# Substitutions in a minibinder against an Lrp/AsnC family regulator

Target, an Lrp/AsnC family transcriptional regulator from an unclassified Mucilaginibacter (possibly a single domain): MINNKLDQTDYRILDLLQQDAWISHKAIAHAVNKSATAVNVRIRKLNEEGFIKCYKAIIDKKKIGRNLTGFVKVNLEKHTEVSLSSFMTEVIKLEEVMECYHITGDFDFLLRISINDMEEYRNVLMKKISNLPGIANFTSHFVIAEVKHETGFKFKGIGGG

Starting design, a 77-residue minibinder: GFQRRLARELEEILRKLENREPLTPAEAELLQRVLAHATVRGNQPSDDPFSFDANDEDAWEVLYVLQRIMMELRRRQ

Predicted complex (target, then binder):
């Protein structure tokens, strides 16, 4: 059961943590005008109840040589529950696939692939994507530029004192 | 044929970009068309000359040159 009874202070804490996960609880307490103990209790609740899913570093892909991003549209031969489940079970195992969406419309799945170069991309398409169960066809598009990539949410009505 | 010619034309474009030489209007138009339309397909027929067959070795030669062009264009920004 998901408890969605967050108050304005909880949302302010989430906003601060989204911007800097290294922010001290003392600094948060000062910003939201609460005791450090009260902030610690709130953060524990946010973690325990799953409002904060995890804490992860965001890596600059260019600095680690991930210079190519592709979007792959995939169609399956059959759309039975078994066929869809089989594809989904196998696609999540592919490390190069950063995201996979089951989508409405004229194709079945949209994959985002992050790789180093065109040779690796060729190998992923031909040796991994092509071998996924039930695949009928695919079409891949290359990313020319990443115009925006936002990881944080904007919460209405916070920031006021 | 076509893909090998395209690869040679793109290699000349790359050379000019690397040496900061101007592209001809025809070269600029070709580059824009390739960037606008290039895709890679598997098990899907297409009449689009810029929809590249993933099983075609000559198609991959074009795509290797295209990646180098895209990297050069990013560096110049």
């Amino acid at each position: 059961m998901i408890n969605n009874k967050l108050d304005q202070t909880d949302y302010r804490i989430l906003d601060l943590l989204q911007q800097d996960a290294w922010i001290s609880h003392k600094a948060i307490a000062h910003a939201v005008n609460k005791s450090a103990t009260a902030v610690n209790v709130r953060i524990r609740k946010l973690n325990e109840e799953g409002f904060i899913k995890c804490y992860k570093a965001i890596i600059d892909k260019k600095k680690i040589g991930r210079n190519l991003t592709g979007f792959v549209k995939v169609n399956l031969e059959k759309h039975t529950e078994v066929s869809l489940s089989s594809f989904m079970t196998e696609v999540i195992k592919l490390e190069e696939v950063m995201e996979c969406y089951h989508i409405t419309g004229d194709f079945d799945f949209l994959l985002r692939i992050s790789i180093n170069d065109m040779e690796e991309y060729r190998n992923v398409l031909m040796k991994k994507i092509s071998n996924l169960p039930g695949i009928a066809n695919f079409t891949s598009h290359f990313v020319i530029a990443e115009v925006k990539h936002e990881t944080g949410f904007k919460f209405k009505g916070i920031g006021g004192g | 044929g076509f893909q090998r010619r395209l690869a040679r034309e793109l290699e000349e474009i790359l050379r000019k970009l690397e040496n900061r030489e101007p592209l001809t209007p025809a070269e600029a138009e070709l580059l824009q068309r390739v960037l606008a339309h290039a895709t890679v397909r598997g098990n899907q027929p297409s009449d689009d000359p810029f929809s590249f067959d993933a099983n075609d070795e000559d198609a991959w030669e074009v795509l290797y040159v295209l990646q180098r062009i895209m990297m050069e264009l990013r560096r110049r920004q």

The site combined a target strand, running from Ala136 to Phe142, with a target helix bearing Met118, Tyr121, Arg122, Leu125 and Met126. The binder paired its own strand with the first and laid its third helix against the second. All structures and binding effects described here were inferred by computation, not observed.

## The helical faces

In round 1, the variant with binder Tyr64 changed to Gln was predicted to keep the strength of the starting design. Tyrosine had rested on target Met118 and hydrogen-bonded to target Arg122. Glutamine kept only the Met118 contact, while binder Arg74 gained a hydrogen bond to the backbone of target Ile144. The bond to Arg122 seemed dispensable, and the starting sequence remained the working design.

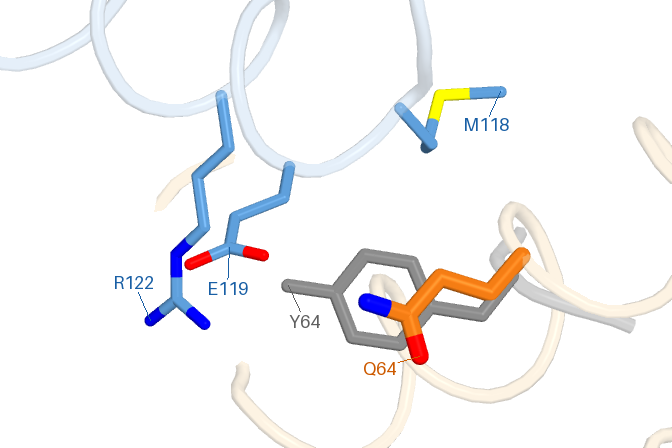
Binder Tyr64 to Gln near target Met118, Glu119 and Arg122, with the old side chain gray, the new one orange and target residues blue. These views use one predicted model apiece and draw its polar contacts as dashes; the text counts only contacts that most of the models share.

Round 2 modeled Leu35 to Val in the binder's second helix, which appeared to leave binding unaffected. Valine settled against target Ile144, which leucine had only grazed, and binder Trp60 picked up target Tyr121. These contacts brought no evident benefit, and the substitution was not kept.

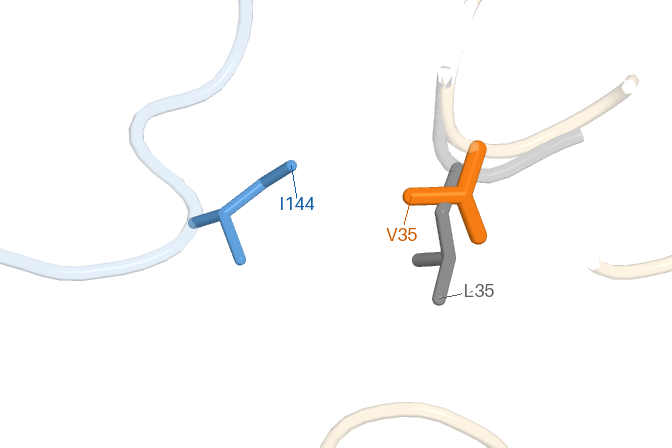
Binder Leu35 to Val beside target Ile144.

Introduced together in round 3, binder Trp60 to Gln and Tyr64 to Trp were a large predicted setback. Trp60 had spread across target Met118, Arg122 and Leu125, beside Tyr64, and the variant could not be placed reliably on the target. Losing that broad ring was a plausible cause, although extra bulk at position 64 may have contributed.

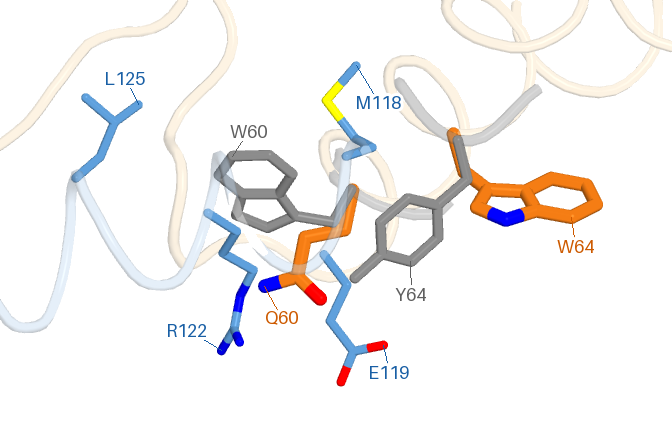
Binder Trp60 to Gln and Tyr64 to Trp, with target Met118, Glu119, Arg122 and Leu125.

## The strand and its surroundings

For binder Arg41 to Tyr with Asn55 to Phe, in round 4, the computed verdict was neutral. Tyrosine, like arginine, only skimmed target Phe138 and Thr139. The new phenylalanine leaned on target Met126, but binder Ala54 lost that same contact, suggesting one partner had simply replaced another. Neither substitution was kept.

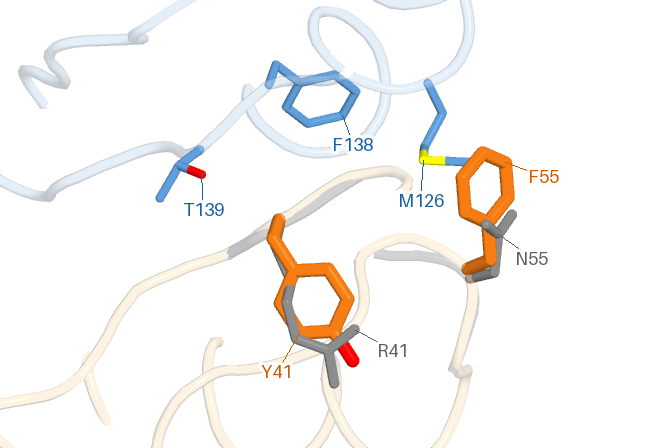
Binder Arg41 to Tyr and Asn55 to Phe, with target Met126, Phe138 and Thr139.

Round 5 combined binder Val40 to Gly with Gly42 to Met, and the pair was expected to come out far behind the working design. Val40 had nestled against target Leu125 and Phe142, and the backbones of binder positions 40 and 42 had hydrogen-bonded to target Ser140 and Phe138, respectively. No dependable complex emerged for the variant. Glycine at 40 probably removed packing and loosened the strand, though the two effects could not be separated.

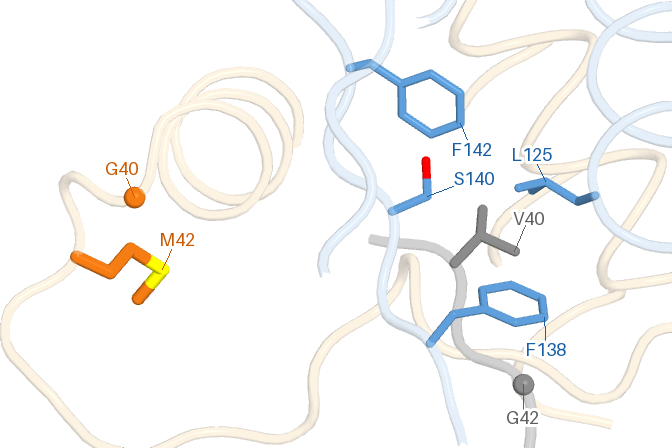
Binder Val40 to Gly and Gly42 to Met, overlaid on the earlier pose, with target Leu125, Phe138, Ser140 and Phe142.

## The third helix and the preceding loop

In round 6, binder Ala54 to Ser with Gln67 to Gly gave a predicted affinity gain, and both entered the working design. Serine only brushed target Met126 and Phe138, where alanine had packed. Glycine gave up glutamine's contacts with target Leu68, Asp117 and Met118, including a hydrogen bond to the Met118 backbone. Meanwhile, binder Met70 reached target Phe142. A smaller residue may have let the helix seat differently, but the contacts did not fully explain the gain.

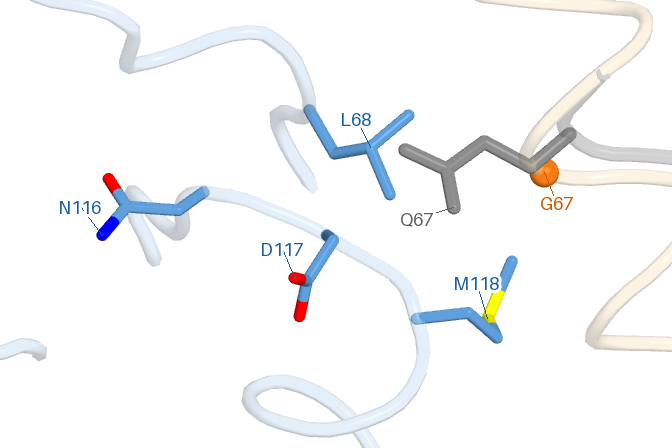
Binder Gln67 to Gly, with target Leu68, Asn116, Asp117 and Met118.

## Side chains along the paired strands

The round 7 variant, binder Thr39 to Ile with Val40 to Thr, was predicted to match the working design in strength. Isoleucine covered target Thr139 and His141 as threonine had. Thr40 kept the backbone bond to target Ser140 and the contact with Leu125, lost Phe142, and hydrogen-bonded to Tyr121. Both replacements branch at the beta carbon, like the originals, which probably preserved the strand's shape. The pair was set aside.

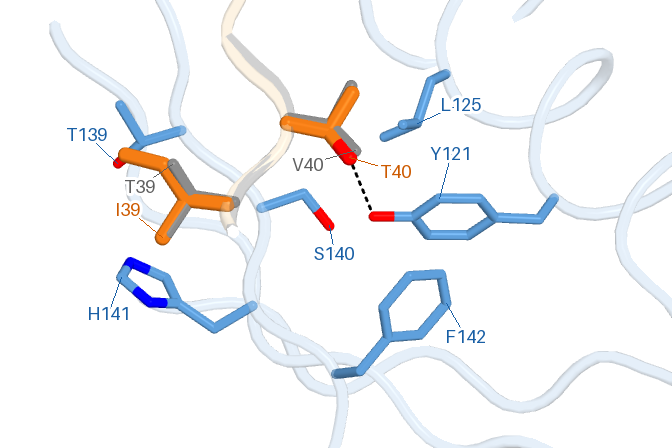
Binder Val40 to Thr and Thr39 to Ile, with target Tyr121, Leu125, Thr139, Ser140, His141 and Phe142.

Modeled in round 8, binder Arg41 to Glu appeared to make no difference to binding. Glutamate contacted and hydrogen-bonded to target Thr139, which arginine had scarcely reached. Tolerance of a charge reversal suggested that little depended on this side chain, and arginine stayed.

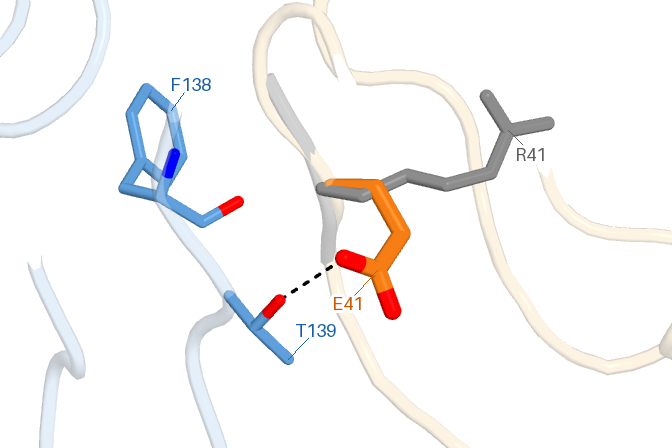
Binder Arg41 to Glu beside target Phe138 and Thr139.

In round 9, binder Val40 to Ala was a severe setback for predicted binding. Valine's contacts with target Leu125 and Phe142 and its backbone bond to Ser140 gave way to a complex too uncertain to interpret. This substitution stood alone, so removing two methyl groups was enough. Alanine presumably underfilled the space and favored a strand less.

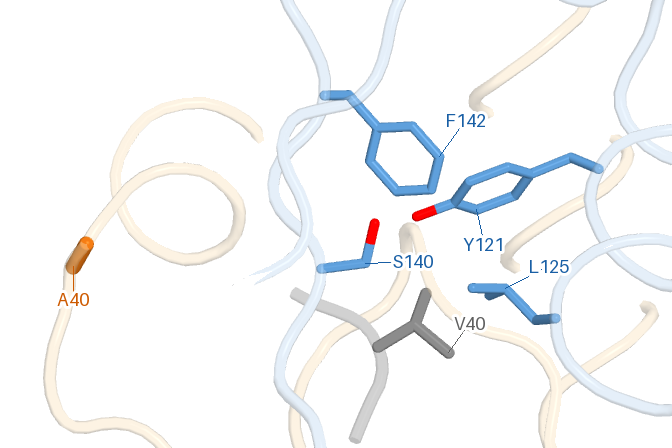
Binder Val40 to Ala, overlaid on the earlier pose, with target Tyr121, Leu125, Ser140 and Phe142.

Round 10 brought binder Gln3 to Pro with Arg41 to Thr, and the modeled verdict was neutral. Position 3, in the first helix, had no lasting target contact in either form. Thr41 rested on target Thr139, while binder Gln44 moved its hydrogen bond from that residue to target Asn137. Position 41 again looked permissive, and neither change was retained.

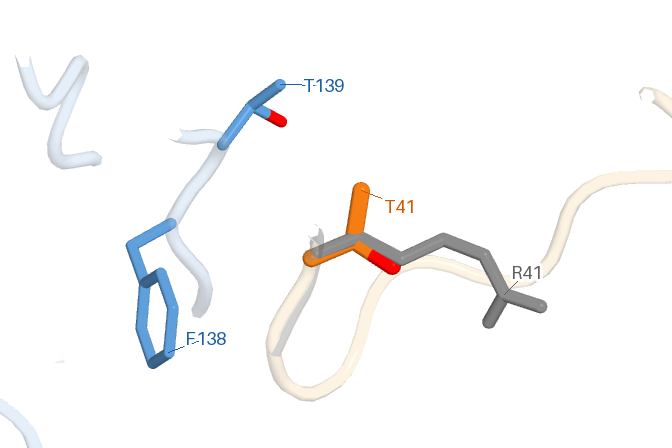
Binder Arg41 to Thr beside target Phe138 and Thr139.

## The flanks of the binder strand

Binder Leu35 to Phe with Ala38 to Trp, in round 11, was expected to come out level with the working design. Phe35 stayed as marginal to target Ile144 as leucine had been. Trp38 lay against target Phe142, which alanine had hardly touched, but binder Val40 and Leu63 both lost that ring. The apparent trade was not carried forward.

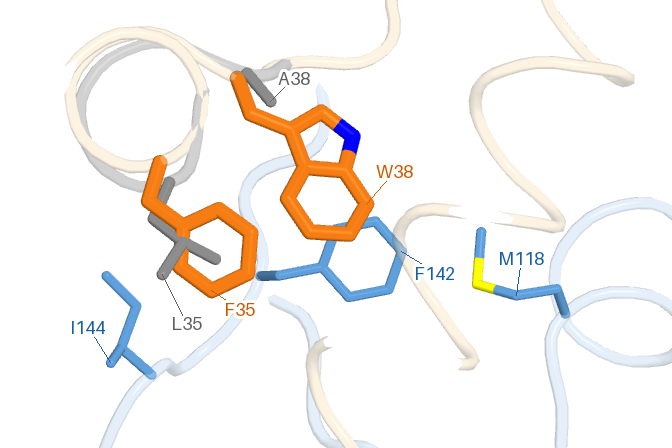
Binder Ala38 to Trp and Leu35 to Phe, with target Met118, Phe142 and Ile144.

In round 12, binder Gln44 to Lys with Met71 to His gave parity in predicted affinity. Lysine kept glutamine's contact with target Asn137 but not its hydrogen bond to Thr139, and histidine drew back from target Asn67, which methionine had contacted. These peripheral interactions seemed to matter little, and the working design stood.

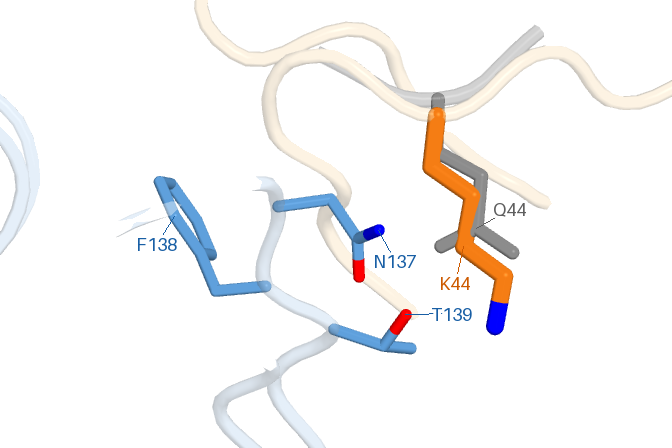
Binder Gln44 to Lys, with target Asn137, Phe138 and Thr139.

## Around the target helix

The round 13 variant, binder Leu35 to Arg with Trp60 to Lys, lost a great deal of predicted strength. Leu35 had sat just within reach of target Ile144, and Trp60 had covered target Met118, Tyr121 and Arg122. The variant found no convincing position. Lysine lacks the flat ring and would bring a positive charge near Arg122, but Arg35 could have shared the blame.

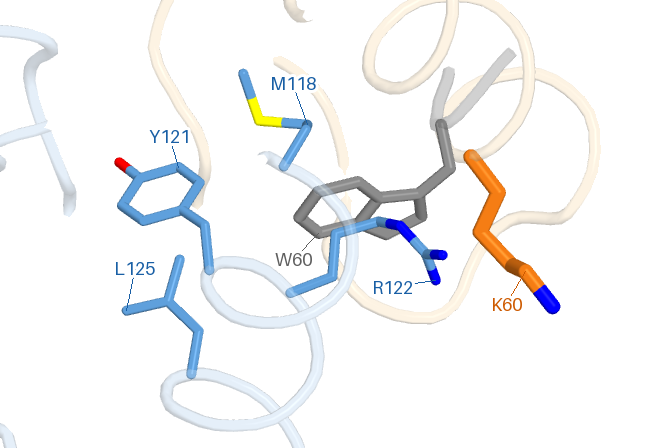
Binder Trp60 to Lys, with target Met118, Tyr121, Arg122 and Leu125.

Round 14 modeled binder Val40 to Glu, which appeared to impair binding severely. Valine had fitted against target Leu125 and Phe142, whereas glutamate yielded no trustworthy arrangement. Burying a carboxylate among nonpolar groups is costly, and glutamate also lacks the beta branch shared by valine and threonine.

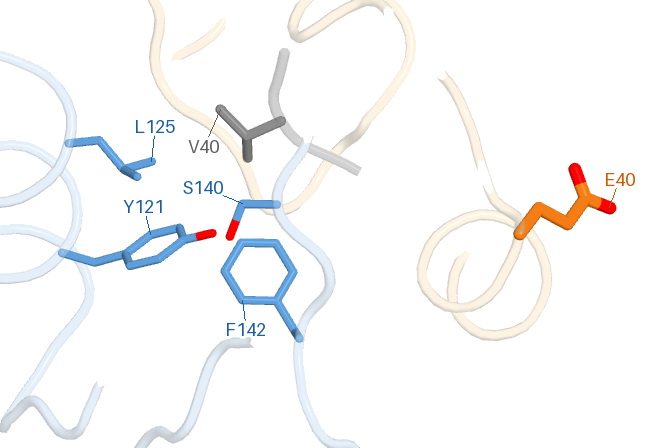
Binder Val40 to Glu, overlaid on the earlier pose, with target Tyr121, Leu125, Ser140 and Phe142.

Introduced in round 15, binder Gly42 to Trp was an improvement for predicted binding and joined the working design. Glycine had offered only a backbone hydrogen bond to target Phe138. Tryptophan kept it and spread over target Met126, Ser130, Ile135, Ala136, Asn137 and Phe138, while binder Asn43 gained a hydrogen bond to the Ala136 backbone. The ring apparently filled vacant space between the target's helix and strand without disturbing the pairing.

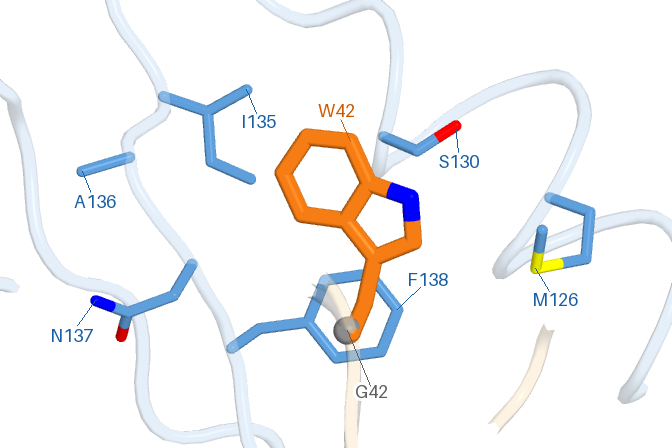
Binder Gly42 to Trp, with target Met126, Ser130, Ile135, Ala136, Asn137 and Phe138.

## Along the third helix

For binder Ser54 to Ala with Val65 to Pro, in round 16, the computed verdict was favorable, and both were carried forward. Ser54 had by then come to rest on target Met126, and the restored alanine did likewise. Neither residue at 65 held a target contact, but binder Met71 gained one with target Leu68. Alanine may have suited the nonpolar methionine, or proline may have bent the helix. The contacts did not settle which mattered.

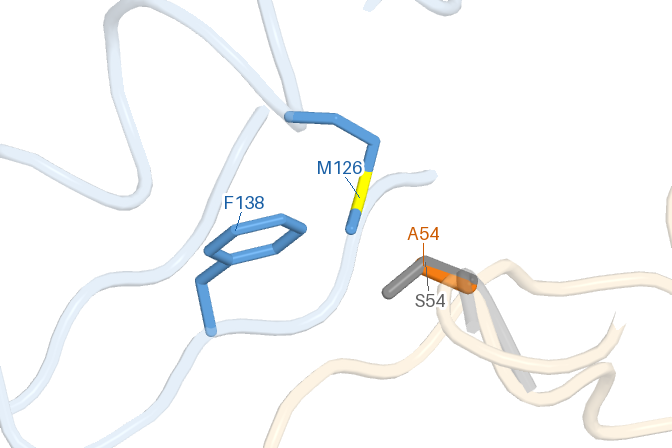
Binder Ser54 to Ala, with target Met126 and Phe138.

Binder Tyr64 to Asp, in round 17, was expected to come out even with the working design. The short aspartate nearly lost tyrosine's contact with target Met118, and binder Val40 lost target Phe142. As with glutamine earlier, an aromatic ring seemed optional at 64, though tyrosine stayed.

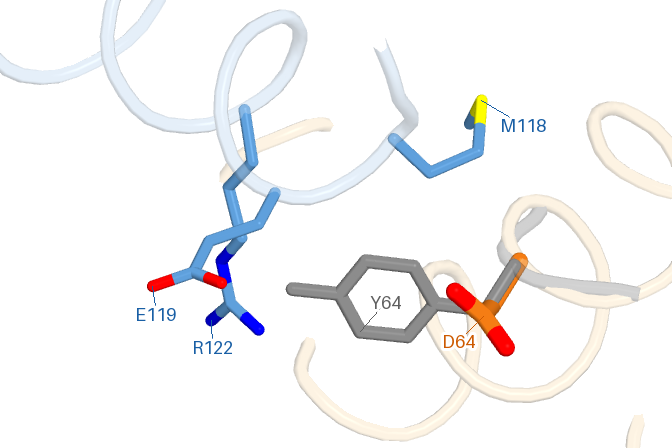
Binder Tyr64 to Asp, with target Met118, Glu119 and Arg122.

In round 18, binder Arg68 to Ile with Gln77 to Glu left predicted affinity about the same. Position 68 remained at the fringe of target Met118. Glu77 formed a salt bridge with target Lys62, which glutamine had only brushed, and binder Tyr64 gained contact with target Arg122. An exposed charge pair at a chain end often adds little, and neither substitution was kept.

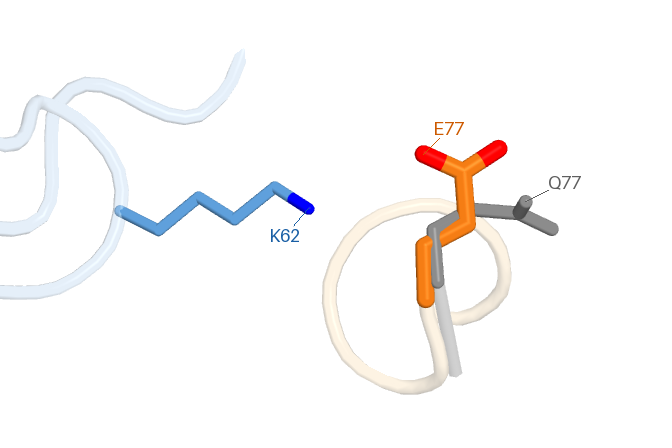
Binder Gln77 to Glu beside target Lys62.

## The resulting complex

The best design overall came from round 16: GFQRRLARELEEILRKLENREPLTPAEAELLQRVLAHATVRWNQPSDDPFSFDANDEDAWEVLYPLGRIMMELRRRQ

It differed from the start by Gly42 to Trp, Val65 to Pro and Gln67 to Gly. Its interface was modeled with confidence, and its predicted binding was far better than that of the starting design.

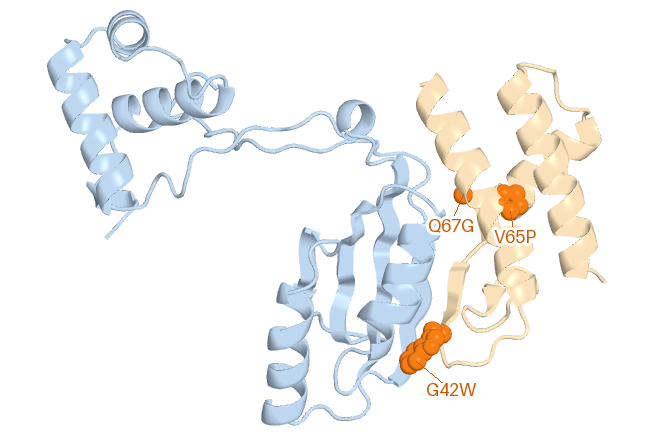
The whole final complex, with the target pale blue, the binder pale orange and side chains that differ from the start as orange spheres.

## What this target wants

The predictions favored a binder strand paired with target Phe138 and Ser140 and anchored by two side chains. Binder position 40 called for a compact, beta-branched residue against target Leu125: valine or threonine served, while alanine and glutamate were strongly disfavored. Binder position 42 rewarded tryptophan between target Met126 and Phe138, the only gain traced to a single substitution.

On the third helix, the predictions favored keeping binder Trp60 against target Tyr121 and Arg122 and avoiding glutamine or lysine there, although neither was tried alone. Binder Glu57, which formed a salt bridge with target Arg122, and Leu63 and Met70, which lay against target Phe142, were never varied. Binder Pro65 and Gly67 each arrived with a second change, so these helix-destabilizing residues offered no general rule.

Binder positions 41 and 64 accepted varied chemistry. Extra hydrogen bonds or salt bridges at the rim brought no predicted gain, nor did bulky residues that took over a neighbor's contact. The predictions favored preserving the core and covering unoccupied, largely nonpolar surface beside it.